Substitutions in a minibinder against an Elusimicrobiota glycosyltransferase-like domain

The target is a glycosyltransferase subfamily 4-like N-terminal domain-containing protein from unclassified Elusimicrobiota.

Target sequence: MNIVHLEDEPWDSGIAHYAVTLAAQQASRGHRVEFWGANDSPVLKDAAARGLPVRAWQPGPAGWLQIPSLRRKIKAFFPQILNAHTGSSHALALMIAPKGAAVVRTRGDARPVMATSLTRWSARRTQAFIAANRAIAAQISSSFPQARVSLVCQGIEGPDANAPMPGGPVVGMIARFDPVKGHGYLFDAARILKPRVPHLKVICAGEGSLLERLRWQLKPLGLDATVLLPGRVPDKWVFLLGCRIGVTDSTGSEAVSRAALEWMAAGRPLVATRVGCLPDLVEDGVTGLLAPPGDAAALASAVKSLLDDPARAEAMGARARERWSLMFSLDAFYLATQDVYGEALDSLSR

Starting binder sequence: GSPFDELDVPEELKIHLKGTEKLAEAAAEEGPEKKKEVLDYIDTIMKEISADGQKTFIEQSILSFKAMKERFPEYADAIDEIIKKLEEERDK

Predicted starting complex, target first:
């Protein structure tokens, strides 16, 4: 299949990672794939480093003057699919798509779609929408009831080997140190747990602007022997497999959560908050536990219930790995996307 | 003719594209540096005007060309013609 992905963000993002991961997976399966993006963008550099043919263009209204040239270039590629990952690249795809090519729009953005004359025009000309999570799928269907919308969550590669759970009460989090990730609520949960869980360790791996501030808070909170902030870990799988319980306690909407998928692939039960894609990934009571965002007491209670029942925690971890393998592996991501592409192409012949 | 006349897009987008092209051509007569200055400014001002997420495209386009007129008074006549077409389309 001849496929063009368009992702014109000038910065790194979860949406950009979704796009390039998918494109690389399709190329490795023998599809003819080209990746279009903004000049010097991190995602365009990543696509090139993965061996994908790339094309740069200037995003924005001034860049639309390139449409005649881009129409010639896209026509020469003979695409079957143009898959746009941003609003601006979606508009471009609709303006340059040759006759017989299907335009697919992937949305990884939690913001509502405003129904205007322009967005209604784009929806009518788009053969399929892909939503990265259920909340986004619902928003698209609400704004455009006649649009074809499919849920395709991002997949990830997992570790090559299993490892048994560690014996001690080790709770892990892997995330950037940003306010939306909820490190403070995990610290508050650790304060609740510390007197009730002998030898508790809470390890938060990652980097970010808040790391040094949070390190400073540990001693005043009485957590300096309980909470460890190692920064960036050399091998994320060694870290994840060294924990009994994973935590992803974000307070903001997450369209894509690589950390949550990584905990599942590692075979560890995840305590996650009910925001963004997390309820789509975690099957509450089966593969992990869901808690309200911003509720340190609920977070502590969920973690303690798993620490108190190692057999249950181990069974949840095993089910999480099985769910990852069946639904959120790179193979599952590829196959679900290709099904949408097939339906989009079929809609052109009707 | 403009290469944008053949696009199957909403009229407000077509007017915007043709207007931007006309200004870019006028600026190019002074050299590639002036053309770049004009194009960079329209990208910047469209981004600023759209930041609140509460304007339709035609509203954003009209406001953007009004800002362009203040910044590039040497193109005022061409910009006024673009604004007039956009306002006529808005009022249909």
């Amino acid at each position: 299949m001849n496929i063009v992905h368009l992702e014109d963000e000038p910065w790194d993002s979860g949406i950009a990672h979704y796009a390039v991961t998918l494109a690389a997976q399709q190329a490795s399966r023998g599809h003819r794939v080209e990746f279009w993006g903004a000049n010097d963008s991190p995602v365009l550099k990543d696509a090139a480093a993965r061996g994908l043919p790339v094309r740069a263009w200037q995003p924005g209204p001034a860049g639309w003057l390139q449409i005649p040239s881009l129409r010639r270039k896209i026509k020469a590629f003979f695409p079957q699919i143009l898959n746009a990952h941003t609003g601006s690249s979606h508009a471009l795809a609709l303006m340059i798509a040759p006759k017989g090519a299907a335009v697919v729009r992937t949305r990884g953005d939690a913001r509502p779609v405003m129904a205007t004359s322009l967005t209604r025009w784009s929806a009518r000309r788009t053969q399929a929408f892909i939503a990265a999570n259920r909340a986004i799928a619902a928003q698209i269907s609400s704004s455009f009831p006649q649009a074809r919308v499919s849920l395709v969550c991002q997949g990830i590669e997992g570790p090559d080997a299993n490892a048994p759970m560690p014996g001690g009460p080790v709770v892990g989090m892997i995330a950037r140190f940003d306010p939306v990730k909820g490190h403070g609520y995990l610290f508050d949960a650790a304060r609740i747990l510390k007197p009730r869980v002998p030898h508790l360790k809470v390890i938060c791996a990652g980097e970010g602007s808040l790391l040094e501030r949070l390190r400073w808070q540990l001693k005043p909170l009485g957590l300096d022997a309980t909470v460890l902030l190692p920064g960036r870990v050399p091998d994320k799988w060694v870290f994840l497999l060294g924990c009994r319980i994973g935590v992803t306690d974000s307070t903001g909407s997450e369209a894509v959560s690589r950390a949550a998928l990584e905990w599942m692939a590692a075979g560890r039960p995840l305590v996650a908050t009910r925001v963004g894609c997390l309820p789509d990934l975690v099957e509450d009571g089966v593969t992990g536990l869901l808690a309200p965002p911003g509720d340190a007491a609920a977070l502590a209670s969920a973690v303690k219930s798993l620490l108190d029942d190692p057999a249950r925690a181990e069974a949840m971890g095993a089910r999480a790995r099985e769910r990852w393998s069946l639904m959120f592996s790179l193979d599952a991501f590829y196959l679900a996307t290709q099904d949408v592409y097939g339906e989009a192409l079929d809609s052109l012949s009707r | 003719g403009s290469p944008f006349d053949e696009l199957d897009v909403p009229e407000e987008l077509k007017i915007h594209l043709k207007g931007t092209e006309k200004l870019a051509e006028a600026a190019a007569e002074e050299g590639p540096e002036k053309k770049k200055e004009v194009l960079d400014y329209i990208d910047t001002i469209m981004k600023e005007i759209s930041a609140d997420g509460q304007k339709t495209f035609i509203e954003q386009s009209i406001l953007s060309f009004k800002a362009m007129k203040e910044r590039f008074p040497e193109y005022a006549d061409a910009i006024d013609e673009i604004i007039k077409k956009l306002e006529e389309e808005r009022d249909k």

All structures and binding outcomes here are computed predictions, not measurements.

Candidate 1 is V9M. The binder's Val9 sits in a loop before helix 1, resting against the target's Met95 and Trp121. Predicted binding by the V9M variant falls far behind that of the running best, which at this point is the starting design. No reliable bound arrangement emerges, so there are no new contacts to inspect. Methionine is also hydrophobic, but it is longer and more flexible, so this spot may need valine's compact, branched shape.

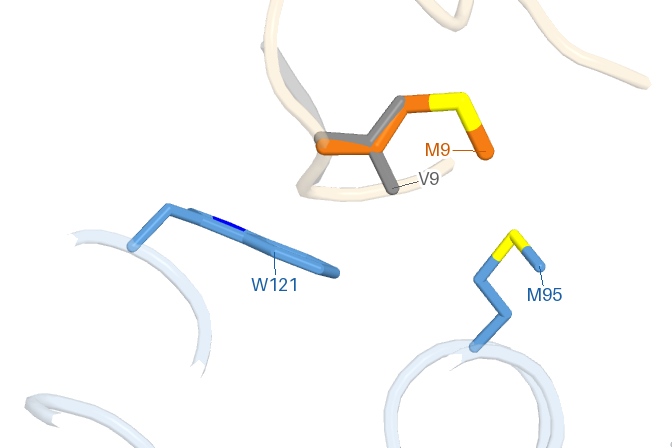
V9M beside the target's Met95 and Trp121, with the old side chain in gray, the new one in orange and target residues in blue. Only one of the repeated predictions is pictured each time, with dashes for its possible hydrogen bonds; some don't hold up in repeat predictions, and the text doesn't count them.

Candidate 2 is F57Y. Phe57, in the binder's helix 3, lies against the target's Trp64 and Leu118. Adding F57Y to the binder should make binding weaker. Tyr57 keeps Leu118 but loses Trp64, and two contacts elsewhere disappear: binder Phe4 with target Pro68, and binder Thr20 with target Leu65. The added hydroxyl probably fits poorly on this greasy surface and nudges the binder out of position, so Phe57 stays.

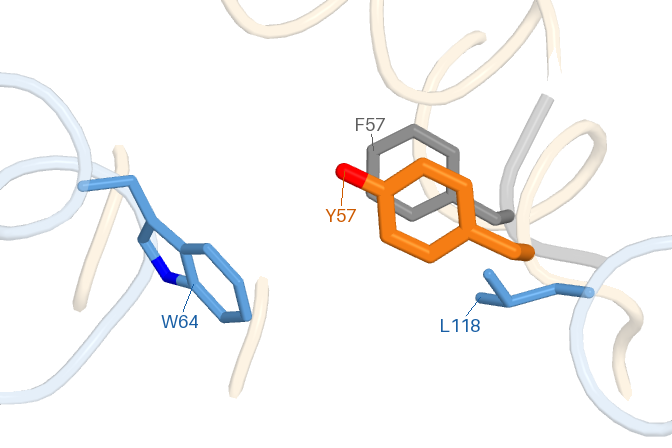
F57Y with the target's Trp64 and Leu118.

Candidate 3 is E21M+D43K. Glu21, in binder helix 1, only grazes the target's Leu65, while Asp43, in helix 2, touches the target's Ala62 and hydrogen-bonds to its backbone. For this variant, we'd expect binding to be much weaker than the running best's. The prediction fails to settle on a complex. A long, positive lysine may be unable to reproduce aspartate's short-range hydrogen bond, but with two substitutions at once, neither can be singled out.

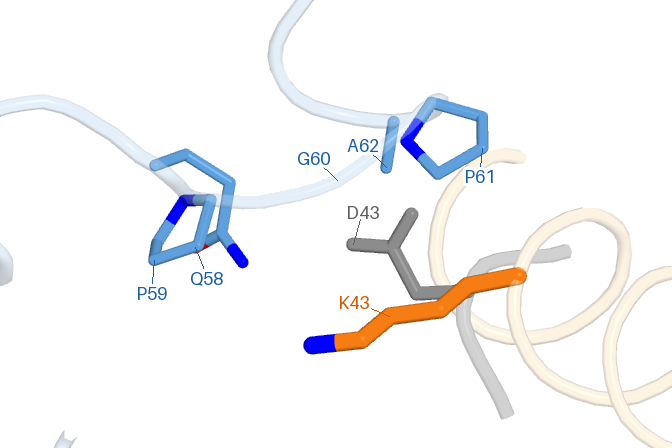
The D43K substitution near target residues Gln58 through Ala62.

Candidate 4 is D43Y, which changes only the aspartate that hydrogen-bonds to the backbone of the target's Ala62. Modelled binding by the D43Y variant trails that of the running best. Tyr43 lies along the target's Pro59, Gly60 and Pro61, but no longer holds Ala62, and binder Leu7 loses touch with target Arg71. The ring finds surface to cover, yet that apparently does not repay the lost hydrogen bond.

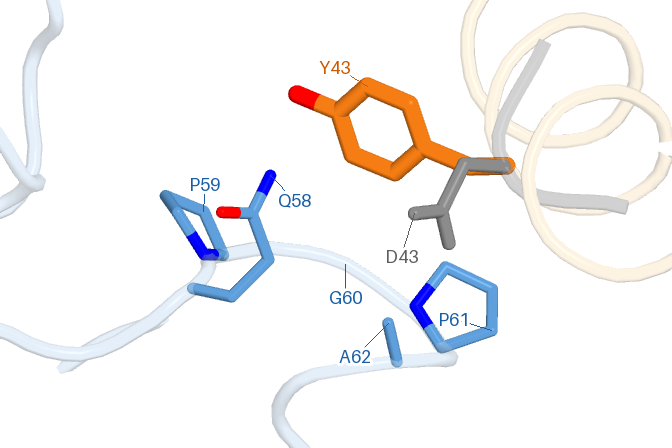
D43Y alongside the target's Gln58, Pro59, Gly60, Pro61 and Ala62.

Candidate 5 is L7I+K55H. Both are binder loop positions: Leu7 contacts the target's Ile67 and Arg71, and Lys55 brushes its Met114. Adding L7I+K55H should loosen binding. Ile7 retains both partners and also reaches the target's Met95, while His55 stays marginal at Met114. The contacts don't explain the decline, and we can't tell which substitution causes it.

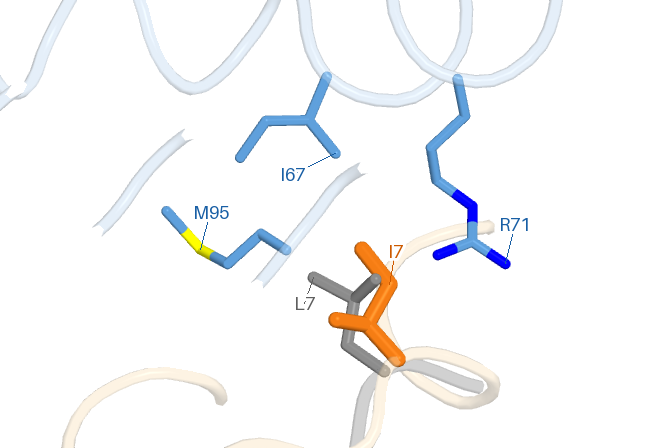
L7I with the target's Ile67, Arg71 and Met95.

Candidate 6 is L7A, shortening the binder leucine that leans on the target's Ile67 and Arg71. For the L7A variant, we'd expect binding to be far weaker than the running best's. The binder has no dependable placement on the target. Alanine removes most of the hydrophobic side chain, which may be needed to cover Ile67 or to hold the binder's own loop in shape. The starting design is still the running best.

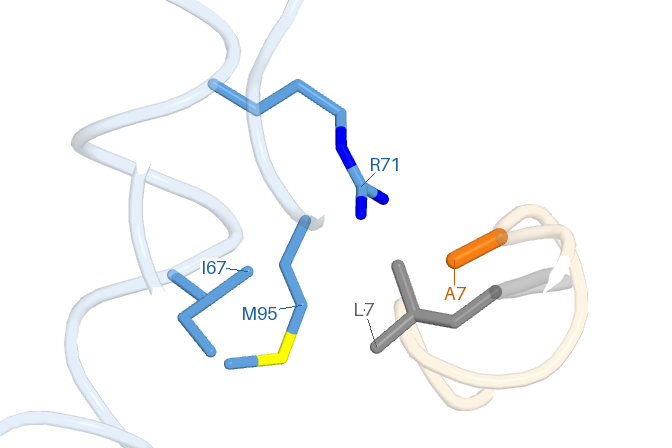
L7A near the target's Ile67, Arg71 and Met95.

Candidate 7 is E12A. Glu12, early in binder helix 1, hydrogen-bonds to the target's Ser117. Computed binding by the E12A variant lags far behind that of the running best. Ala12 makes no lasting contact with the target. A methyl group cannot accept a serine's hydrogen bond, which may account for part of the drop, although losing the negative charge could also matter.

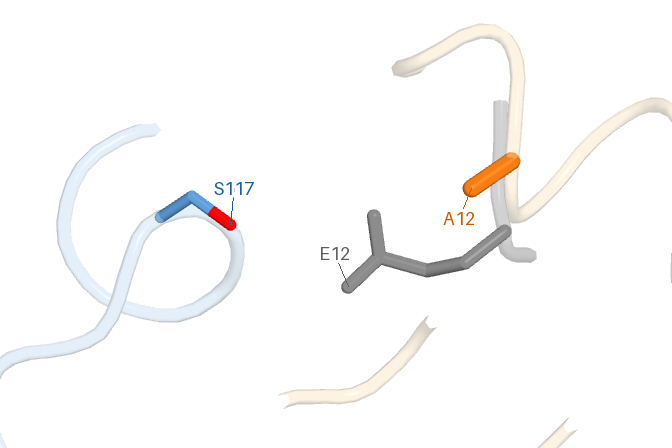
E12A opposite the target's Ser117.

Candidate 8 is F4M+D8F, both in the binder's N-terminal loop. Phe4 covers the target's Leu65 and Pro68, while Asp8 forms a salt bridge with target Arg125 and a backbone hydrogen bond with target Trp121. Adding F4M+D8F should make binding much weaker. No trustworthy complex is predicted. The pair removes both an aromatic ring from a hydrophobic patch and the charge that partners Arg125, and either loss could be responsible.

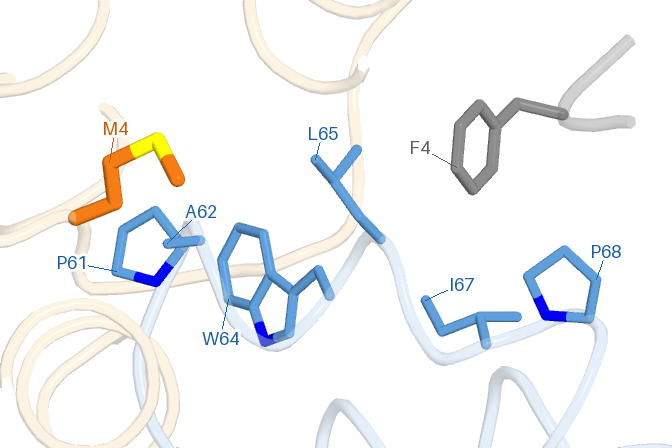
F4M, with the variant laid onto the earlier design's pose, near the target's Pro61, Ala62, Trp64, Leu65, Ile67 and Pro68.

Candidate 9 is M46A. Met46, in binder helix 2, rests against the target's Pro61. For the M46A variant, we'd expect binding to be stronger than the running best's. Ala46 still touches Pro61, so a methyl group is enough here. A plausible reading is that the smaller side chain lets helix 2 sit more comfortably against the rigid proline ring, and alanine also favors helix formation. M46A is carried forward into the new running best.

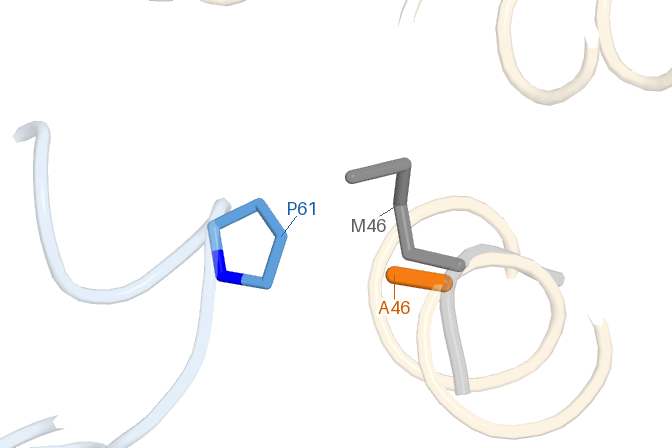
M46A next to the target's Pro61.

Candidate 10 is D43N. In the running best, binder Asp43 hydrogen-bonds to the target's Gln58 as well as touching Ala62 and bonding to its backbone. Predicted binding by the D43N variant surpasses that of the running best. Asn43 gives up Gln58 but hydrogen-bonds to the backbones of Pro59 and Ala62, and nestles against Gly60 and Ala62. Binder Ile42 also gains contact with Ala62. Asparagine is about aspartate's size, but it is neutral and can both donate and accept hydrogen bonds, which probably suits the exposed backbone where this target loop enters a helix. D43N joins M46A in the running best.

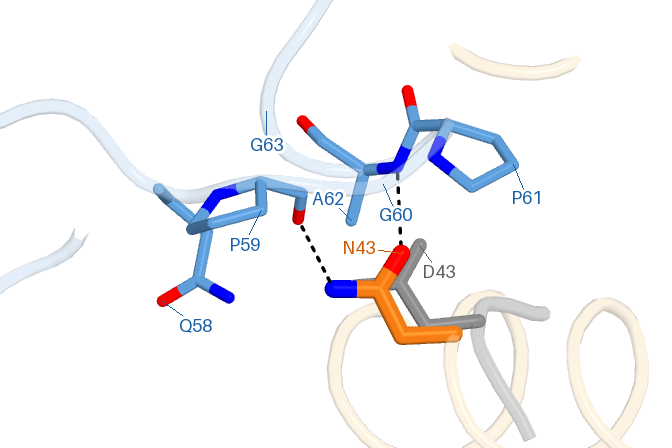
D43N with the target stretch from Gln58 to Gly63, including Pro59 and Ala62.

Candidate 11 is N43W, replacing the binder asparagine that bonds to the backbones of the target's Pro59 and Ala62. Adding N43W to the binder should weaken binding greatly. Trp43 lies against Pro59 and Gly60, with neither hydrogen bond and no contact with Ala62. Together with the tyrosine result, this suggests that the site needs a small polar group close to the backbone, which a bulky ring cannot supply. Asn43 stays.

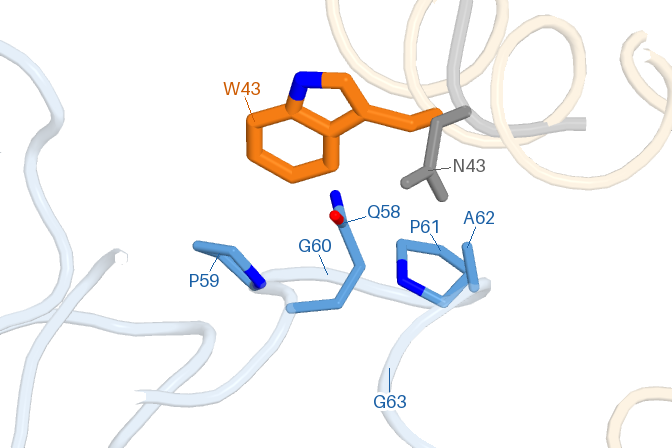
N43W beside target residues Gln58 through Gly63.

Candidate 12 is L17I+T20I, both in binder helix 1. Leu17 contacts the target's Trp64, and Thr20 its Leu65. For this variant, we'd expect tighter binding than the running best's. Ile17 keeps Trp64, and Ile20 touches the target's Pro61 as well as Leu65, although binder Leu7 loses target Arg71. Trading threonine's hydroxyl for hydrocarbon should suit this nonpolar patch, but neither substitution is tested alone, so the credit belongs to the pair. Both are carried forward.

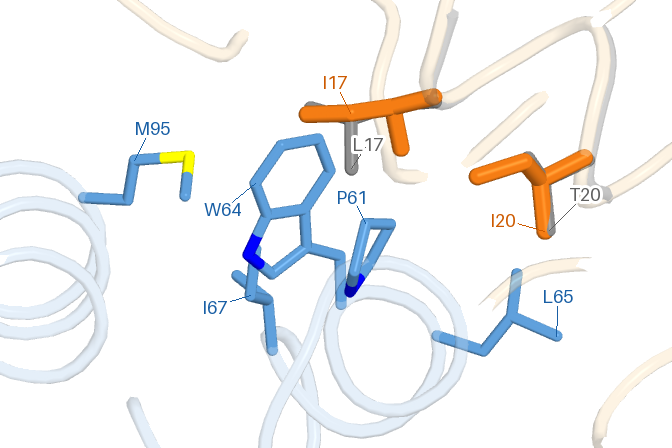
L17I+T20I with the target's Pro61, Trp64, Leu65, Ile67 and Met95.

Candidate 13 is E21D+L39I. In the running best, Glu21 of binder helix 1 rests against the target's Leu65, and Leu39 of helix 2 against its Ala62. Modelled binding by this variant resembles that of the running best. Asp21 still reaches Leu65, Ile39 only skims Ala62 and Leu65, and binder Ile20 loses target Pro61. Each substitution preserves the side chain's general character, which may explain why the pair is tolerated. Neither is kept.

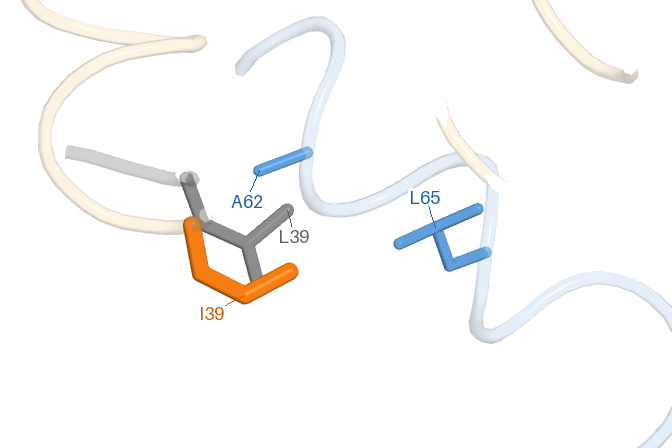
The L39I substitution near the target's Ala62 and Leu65.

Candidate 14 is E12R. Binder Glu12 now makes only faint contact with the target's Ser117 and Leu118. Adding E12R should make binding far weaker. The prediction offers no convincing bound arrangement, and such faint contacts hardly explain so large an effect. Since alanine also fares badly here, glutamate may matter through its negative charge or by stabilizing the start of helix 1.

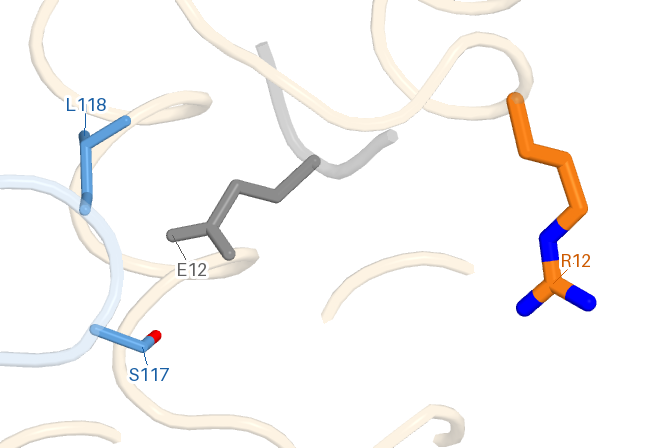
E12R, with the variant laid onto the earlier design's pose, near the target's Ser117 and Leu118.

The best design overall is candidate 12, which carries L17I+T20I+D43N+M46A. It is predicted to bind far better than the starting design, and its interface is modelled with confidence.

Final binder sequence: GSPFDELDVPEELKIHIKGIEKLAEAAAEEGPEKKKEVLDYINTIAKEISADGQKTFIEQSILSFKAMKERFPEYADAIDEIIKKLEEERDK

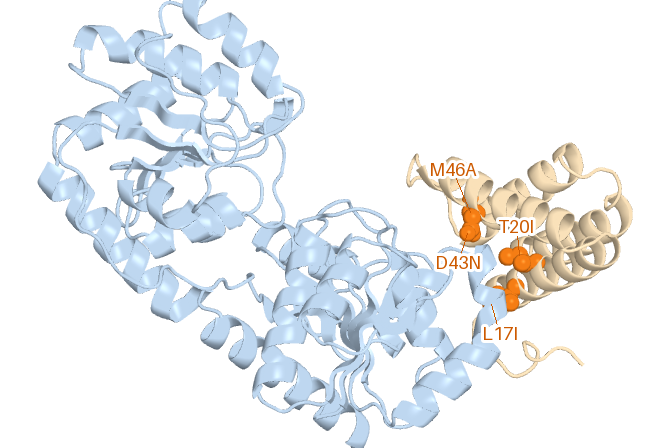
The whole final complex, with the target in pale blue, the binder in pale orange and the side chains that differ from the start as orange spheres.

For this target, the predictions favor closely fitted hydrophobic cover of two neighboring surfaces. Around the target's Pro61, Trp64, Leu65 and Pro68, the binder supplies Pro3, Phe4, Leu13, His16, Phe57 and the Ile17 and Ile20 pair. Around the target's Met95, Leu118 and Trp121, it supplies Val9 and Pro10, again helped by Leu13 and Phe57. On helix 2, the predictions favor a small Ala46 against the target's Pro61 and a compact, neutral Asn43 bonding to the backbones of its Pro59 and Ala62, with binder Leu39 and Ile42 alongside.

They also favor keeping Glu12 and Leu7, although neither makes a firm contact in the final model. Asp8 pairs with the target's Arg125 and is reasonable to retain, though it is never changed alone. The substitutions to avoid, by prediction, are bulky aromatics at binder position 43, methionine at 9, tyrosine at 57, alanine at 7, and alanine or arginine at 12.